The target was a bacterial polynucleotide kinase (PNKP) phosphatase domain-containing protein.

Target sequence: MSNDKQKAIIVDLDGTLCDSSHRKHFVETDGKKDWNKFYDGMVDDPINQWCYDIISTVGYYIIFVTGRPSKYRKMTHDWLKKHTIYDSSNSILLMRPNENFEKDSIIKERLYKEEIKPRFDIQFCIDDRKQVVDMWRSNGLVCLQCAEGNF

Starting minibinder sequence: SEDEADTAELIQDAKDLLMTIADLDEPTPESERMAKIALAYLNALEAGKIPTKGQRASVRATLEEMVRRLNQ

Predicted structure:
């Protein structure tokens, strides 16, 4: 009992638990992209009920891992408290450091190796993005990919 | 001031370009080179090392060209 890591799952936000579709146009345009408007719109995200049903039913400790810059931590926290049962007592939120412009898979792998792997026994991950799904799987983790293709 | 507003706009443009490049599914040697150049401009802008309107116009033209090339 005292020698086992806590069981947990890794859950992505944008495109996984959070329906970001209404704000994707800010960053899917052919012209200049507006990342501030993309992130600012997260306050209005619907929850993806299919994802919430899965994670709330399996009952593991939740590690939210997102490519959102950490300046959006409060907005992200507020959204989670409004729409889910998760807060700082039953989950943690790991984010991209401000002013870090590495791609998502690099950031998330660093967070995994430094903050997650030493402390948790990860049962599975949920993520939508192929480069990140491939990274989770290359680290020996089961990953449920919830969207198709390279996006 | 107008110079401060212009610099702030370029800083934001450089950050947006860097995030756009970071978001590519399949980076290329060209996109990686663009990121290095954009990061150098960002650092110089934040350090106040691009103080004149002409220098900032040159930076703006370069960033705009990178956006156009990424959309091809």
């Amino acid at each position: 009992m005292s020698n086992d890591k806590q069981k947990a799952i890794i859950v992505d936000l944008d495109g996984t638990l959070c329906d970001s579709s209404h704000r994707k146009h800010f960053v899917e345009t052919d012209g200049k992209k507006d990342w501030n408007k993309f992130y600012d719109g997260m306050v209005d995200d619907p929850i993806n009920q299919w994802c919430y049903d899965i994670i709330s039913t399996v009952g593991y400790y939740i590690i939210f891992v997102t490519g959102r810059p950490s300046k959006y931590r409060k907005m992200t926290h507020d959204w989670l408290k409004k729409h889910t049962i998760y807060d700082s007592s039953n989950s943690i939120l790991l984010m991209r450091p401000n002013e870090n412009f590495e791609k998502d898979s690099i950031i998330k792998e660093r967070l995994y190796k430094e903050e997650i792997k030493p402390r948790f026994d990860i049962q599975f991950c949920i993520d939508d993005r192929k480069q990140v799904v491939d990274m989770w799987r290359s680290n020996g983790l089961v990953c449920l990919q919830c969207a198709e293709g390279n996006f | 001031s107008e110079d401060e507003a212009d610099t702030a706009e370029l800083i934001q443009d450089a950050k947006d370009l860097l995030m756009t490049i970071a978001d590519l599914d399949e980076p290329t040697p060209e996109s990686e080179r663009m990121a290095k150049i954009a990061l150098a401009y960002l650092n110089a802008l934040e350090a106040g090392k691009i103080p004149t309107k002409g220098q900032r116009a040159s930076v703006r033209a370069t960033l705009e060209e990178m956006v156009r090339r990424l959309n091809q």

All structures and binding outcomes described here were computed rather than measured.

The first design combined Ser31Thr in the binder's helix 2 with Asn71Asp in helix 3, and was predicted to associate with the target more readily than the starting binder. Position 31 made no steady contact either way. Asn71 had rested against the target's Asp30. Aspartate kept that contact despite the like charge, adding a salt bridge to the target's Lys33 and a hydrogen bond to its Gly31 backbone. These gains probably outweighed a lost hydrogen bond between binder Asp25 and the target's Phe151 backbone. Both changes were kept.

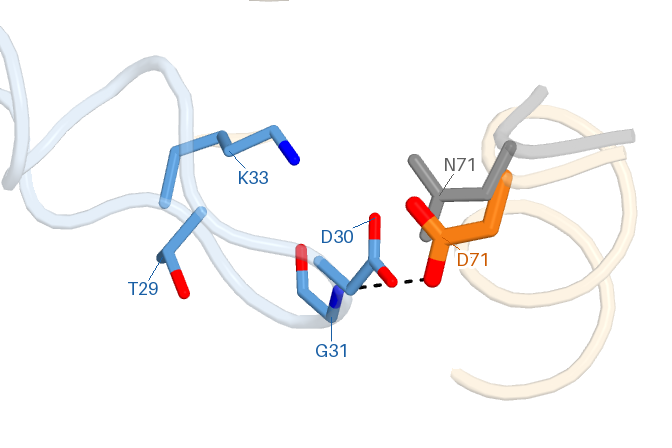
Asn71Asp beside the target's Asp30, Gly31 and Lys33, with the old side chain gray, the new one orange and target residues blue. Here and below, any dashes link polar atoms that lie close in one sampled model; the text goes by what most predictions agree on, which may be fewer bonds.

The Asp16Ile and Met19Val mutant, altered in helix 1, was expected to bind far less avidly than the best design so far. Asp16 had packed against the target's Lys33 and Trp35 and hydrogen-bonded to the latter, while Met19 had reached its Trp35, Arg96 and Phe101. The binder shifted to a different pose, where neither replacement made steady contact. Isoleucine has no polar side-chain group, and valine lacks methionine's reach, so either could have contributed.

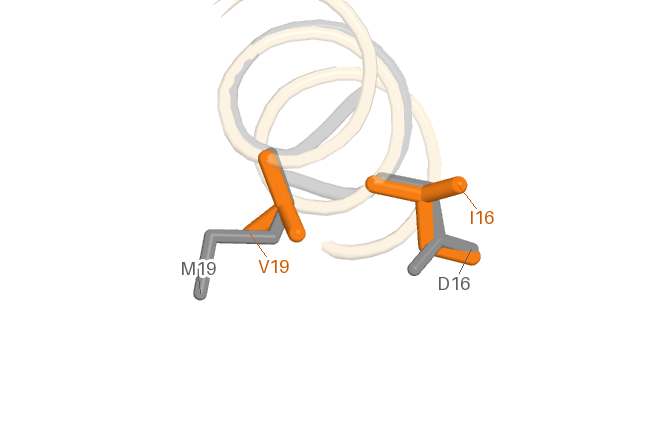
Asp16Ile and Met19Val, with the old binder laid onto the new pose and no target residue close enough to draw.

Leu39Glu in helix 2, together with Asp71Ser, appeared unfavorable to predicted binding. Leu39 had only grazed the target's Phe101, and glutamate made no steady contact. Ser71 still hydrogen-bonded to the target's Gly31 backbone but lost the packing on Asp30 and the salt bridge to Lys33, suggesting that the charge at position 71 had been useful.

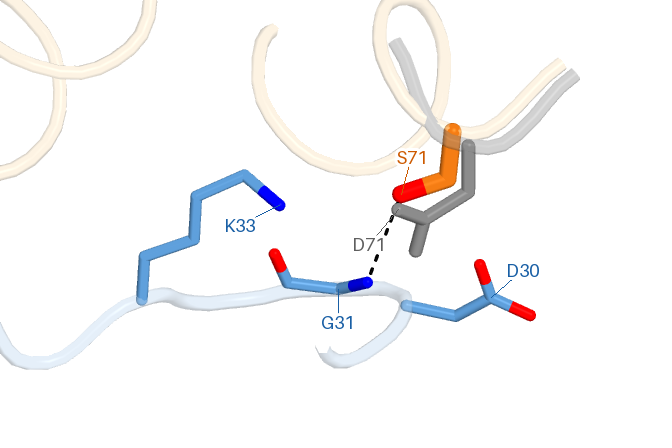
Asp71Ser beside the target's Asp30, Gly31 and Lys33.

With Gln12Glu and Asp23Leu, both in helix 1, the binder was predicted to bind much less avidly. No reliable pose emerged. Gln12 had hydrogen-bonded to the target's Asn36, while Asp23 had packed on its Trp35 and engaged Arg129 through a salt bridge and a backbone hydrogen bond. Leucine may have been too bulky for that partly polar site, although the two changes were not separated.

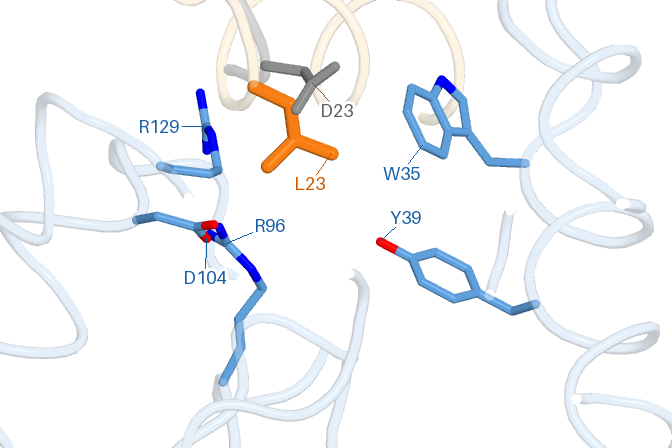
Asp23Leu among the target's Trp35, Tyr39, Arg96, Asp104 and Arg129.

The next design paired Asp23Thr with Glu32Asp in helix 2. Predicted binding was enhanced. Thr23 gave up the salt bridge to the target's Arg129 but retained the backbone hydrogen bond and the packing on Trp35. Glu32 had made no steady contact, whereas the shorter Asp32 formed a salt bridge with the target's Lys103.

Elsewhere, binder Pro27 settled against that lysine, Glu9 paired with the target's Lys32, and Ala22 traded packing on the target's Phe101 for a backbone-to-backbone hydrogen bond with Asp104. Binder Gln12 lost its hydrogen bond. The benefit may have come from this wider adjustment, and both changes were carried forward.

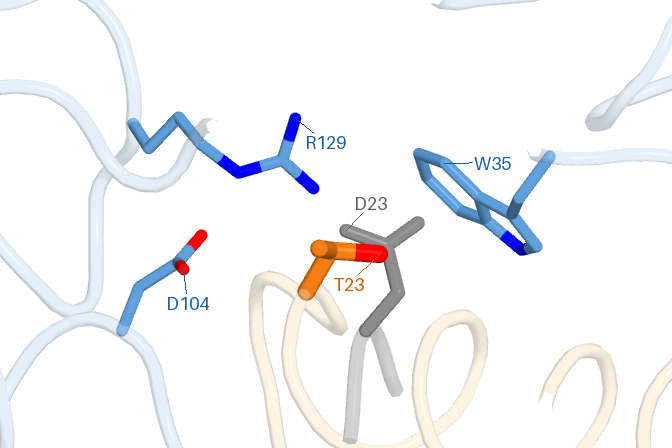
Asp23Thr beside the target's Trp35, Asp104 and Arg129.

Following Thr20Val and Thr23Pro in helix 1, the modelled interaction was severely undermined, with no dependable pose. Thr20 had packed on the target's Lys33 and hydrogen-bonded to Trp35. Valine has a similar shape but no hydroxyl. Proline, which lacks a backbone amide hydrogen, could also have distorted the helix where Thr23 had met the target's Trp35 and Arg129.

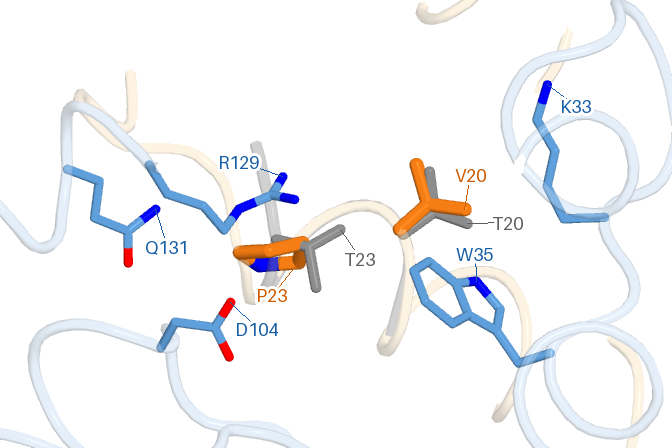
Thr20Val and Thr23Pro laid onto the earlier pose, near the target's Lys33, Trp35, Asp104, Arg129 and Gln131.

A variant carrying Asp25Val and Glu26Val, in the loop after helix 1, was predicted to associate far less readily. Position 26 had no steady contact in either form. Val25 packed on the target's Asn150 and Phe151 and made a backbone hydrogen bond to Gln131, but Asp25's salt bridge to Arg129 disappeared, as did binder Leu24's backbone bond to Gln131. The new packing apparently could not compensate for removing two charges from the loop.

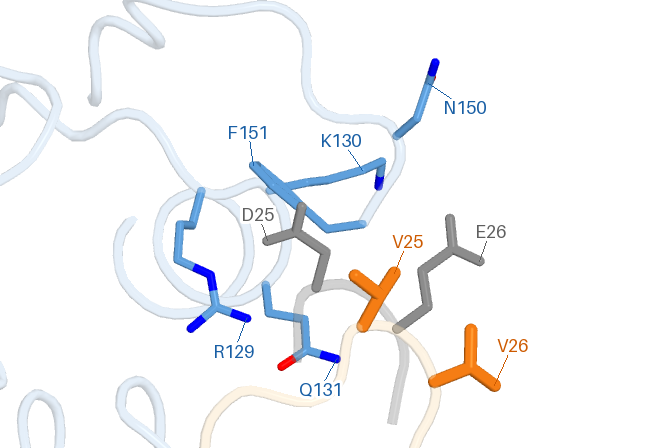
Asp25Val and Glu26Val near the target's Arg129, Lys130, Gln131, Asn150 and Phe151.

The Glu46Gln and Pro51Ser mutant was expected to bind about as well as the best design so far. Glu46, in helix 2, had lain near the target's like-charged Glu99, and neutral glutamine only brushed that residue. Loop position 51 made no steady contact before or after. Any repulsion thus seemed minor, and neither change was kept.

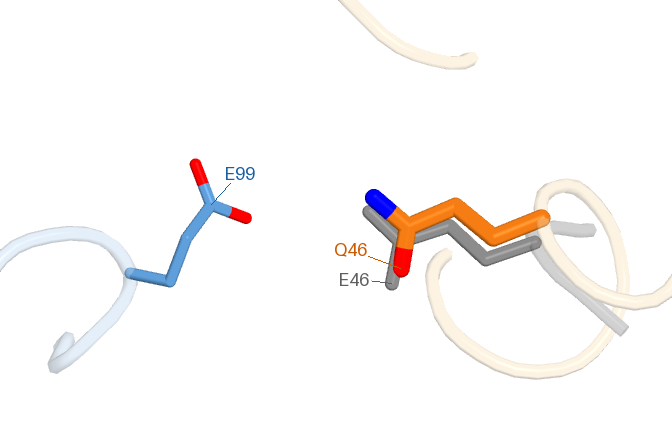
Glu46Gln beside the target's Glu99.

Glu9Asp in helix 1 and Leu24Asn in the following loop seemed inconsequential for predicted binding. The shorter Asp9 lost the salt bridge to the target's Lys32. Asn24 only skimmed the target's Arg129 and Gln131, without the backbone hydrogen bond that Leu24 had made to the latter. Both lost contacts appeared dispensable, but the changes were not adopted.

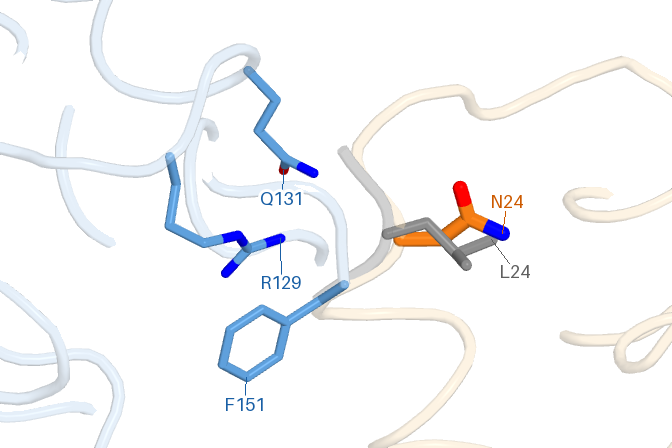
Leu24Asn near the target's Arg129, Gln131 and Phe151.

With Leu18Trp and Met19Tyr in helix 1, the binder was predicted to bind far less avidly and had no well-defined pose. Both original residues had packed on the target's Phe101, with Met19 also touching Trp35 and Arg96. Two large, rigid aromatic side chains may have overfilled a space that suited leucine and flexible methionine.

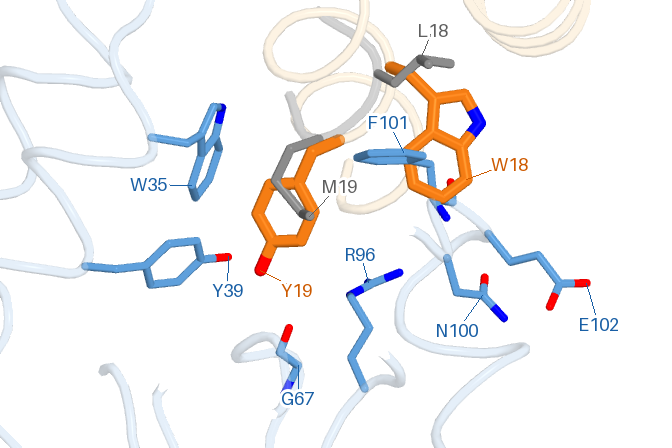
Leu18Trp and Met19Tyr laid onto the earlier pose, near target residues including Trp35, Arg96 and Phe101.

Another design combined Thr20Ser with Ala40Ser in helix 2. Predicted binding was enhanced. Ser20 preserved the hydrogen bond to the target's Trp35 while giving up threonine's packing on Lys33, and position 40 made no steady contact in either form. The hydroxyl at position 20 therefore seemed sufficient without the methyl group, although the contacts did not explain the gain. Both changes were retained.

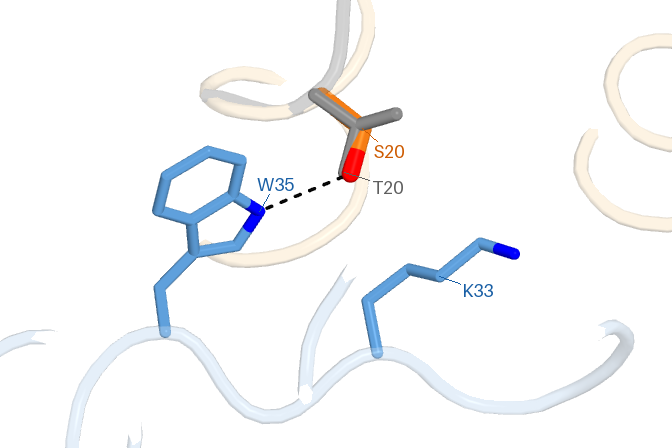
Thr20Ser beside the target's Lys33 and Trp35.

After Ile50Val in a loop and Ser58Arg in helix 3, the modelled interaction was essentially undisturbed. Neither position contacted the target steadily before or after, which probably explained why even an added charge mattered little. The best design so far stood.

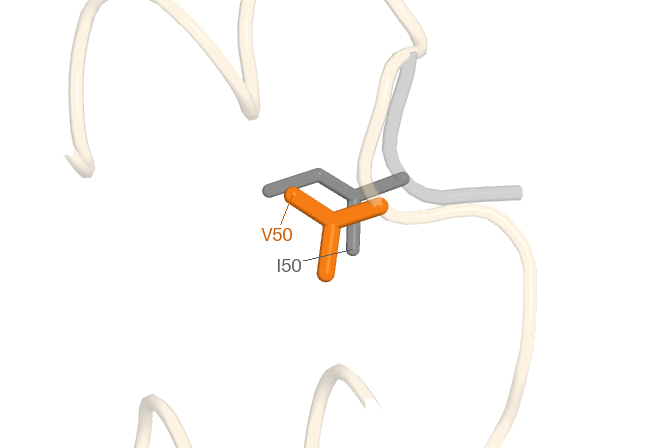
Ile50Val, with no target residue close enough to draw.

The Leu39Lys and Glu46Gln variant, altered in helix 2, was predicted to associate about as readily as the best design so far. Leu39 had no steady contact at this stage. Lysine merely grazed the target's Glu99 and Phe101, forming no salt bridge, and Gln46 again removed the like charge near Glu99. Binder Leu24 gained a backbone hydrogen bond to the target's Arg129, with no evident benefit. Neither change was kept.

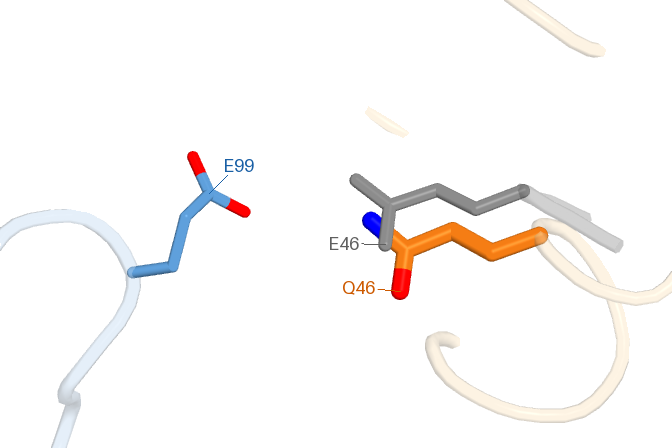
Glu46Gln next to the target's Glu99.

The Asp16Trp and Ser20Asp mutant was expected to bind much less avidly, and no trustworthy pose was found. Both original helix 1 residues had hydrogen-bonded to the target's Trp35. Tryptophan could have crowded the site that Asp16 had occupied, while Asp20 put a charge in place of a small neutral hydroxyl.

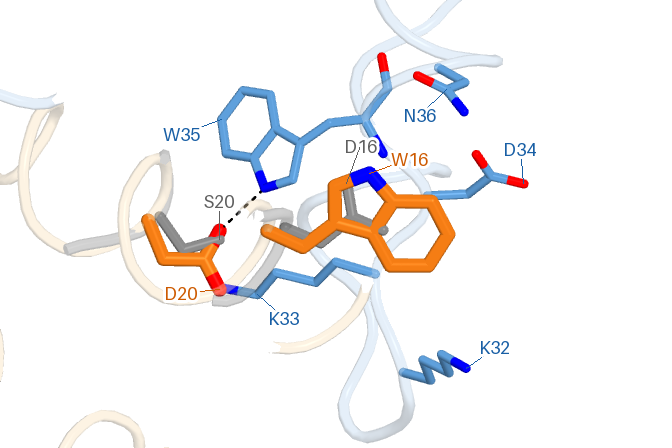
Asp16Trp and Ser20Asp beside the target's Lys32, Lys33, Asp34, Trp35 and Asn36.

Lys15Glu with Met19Arg, in helix 1, appeared strongly unfavorable to predicted binding. Glu15 still packed on the target's Phe101 but lost lysine's salt bridge to Glu99. Arg19 kept methionine's contacts with the target's Trp35 and Phe101 and reached Tyr39 and Pro69, yet brought a positive charge close to Arg96. Binder Ser20 gained packing on the target's Lys33, but Asp16 lost that contact and its bond to the Trp35 backbone, and Glu9 lost its salt bridge. Mismatched charges plausibly outweighed the extra packing.

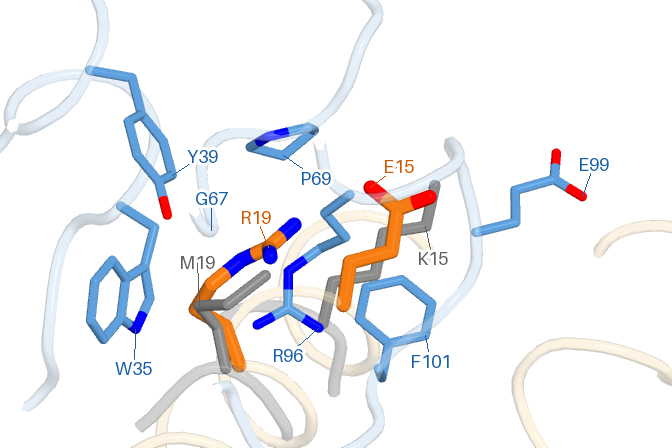
Lys15Glu and Met19Arg among target residues including Trp35, Tyr39, Pro69, Arg96, Glu99 and Phe101.

With Leu18Tyr and Met19Arg, the binder was predicted to bind far less avidly. No reliable pose remained from which to read new contacts. Both original side chains had offered nonpolar surface to the target's Phe101, and their larger, more polar replacements probably fitted that patch poorly.

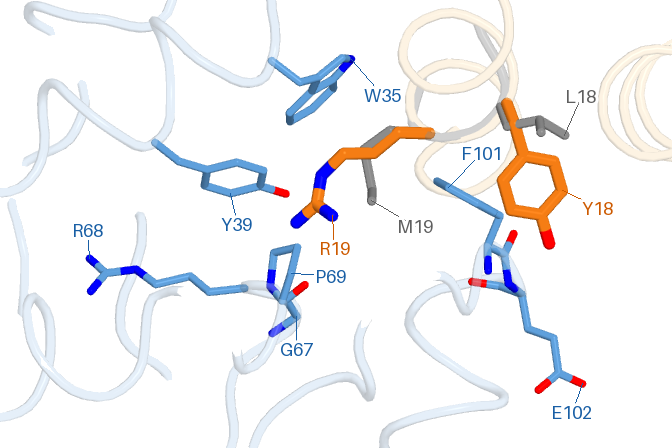
Leu18Tyr and Met19Arg laid onto the earlier pose, near target residues including Trp35, Tyr39 and Phe101.

A further design joined Asp16Asn with Thr23Asp. Predicted binding was diminished. Asn16 escaped the like charge of the target's Asp34 and kept the hydrogen bond to the Trp35 backbone, but lost aspartate's other contacts with Trp35 and Lys33. Asp23 kept threonine's contacts and restored the salt bridge to the target's Arg129. However, the links from binder Glu9, Ala22 and Asp32 to the target's Lys32, Asp104 and Lys103, respectively, vanished. All had appeared when Thr23 was introduced, hinting that threonine supported a better overall fit, although Asn16 could equally have been responsible.

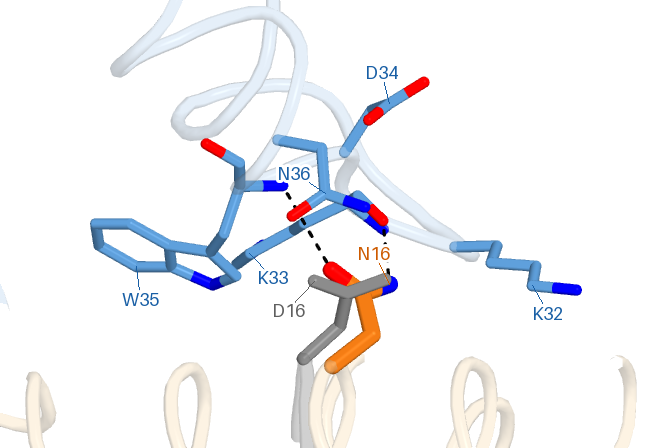
Asp16Asn beside the target's Lys32, Lys33, Asp34, Trp35 and Asn36.

The best design overall carried Thr20Ser, Asp23Thr, Ser31Thr, Glu32Asp, Ala40Ser and Asn71Asp. It had a confidently modelled interface and was predicted to bind far better than the starting binder.

Final sequence: SEDEADTAELIQDAKDLLMSIATLDEPTPETDRMAKIALSYLNALEAGKIPTKGQRASVRATLEEMVRRLDQ

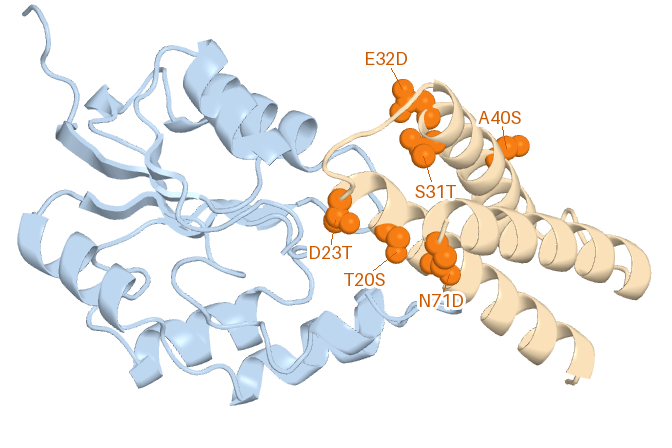
The final complex, with the target pale blue, the binder pale orange and the side chains that differ from the start as orange spheres.

The predictions favored an interface carried by helix 1 against the target's Trp35 and Phe101. Binder Leu18 and Met19 supplied moderately sized nonpolar side chains, with Leu42 assisting from helix 2. Around Trp35, the preferred residues were small and polar: aspartate at 16, a hydroxyl-bearing serine at 20 and threonine at 23. Complementary charges surrounded this core, with binder Lys15 facing the target's Glu99, and binder Asp13, Asp32 and Asp71 facing its Lys32, Lys103 and Lys33, respectively.

Because changes came in pairs, individual preferences remained inferences. The predictions argued against aromatic residues at 18 and 19, valine or arginine at 19, replacing Asp16, removing the hydroxyl at 20, leucine or proline at 23, reversing the charge at 15, and making loop positions 25 and 26 hydrophobic. Relieving the like charge at 46 or altering the noncontacting positions 50, 51 and 58 offered no clear predicted gain.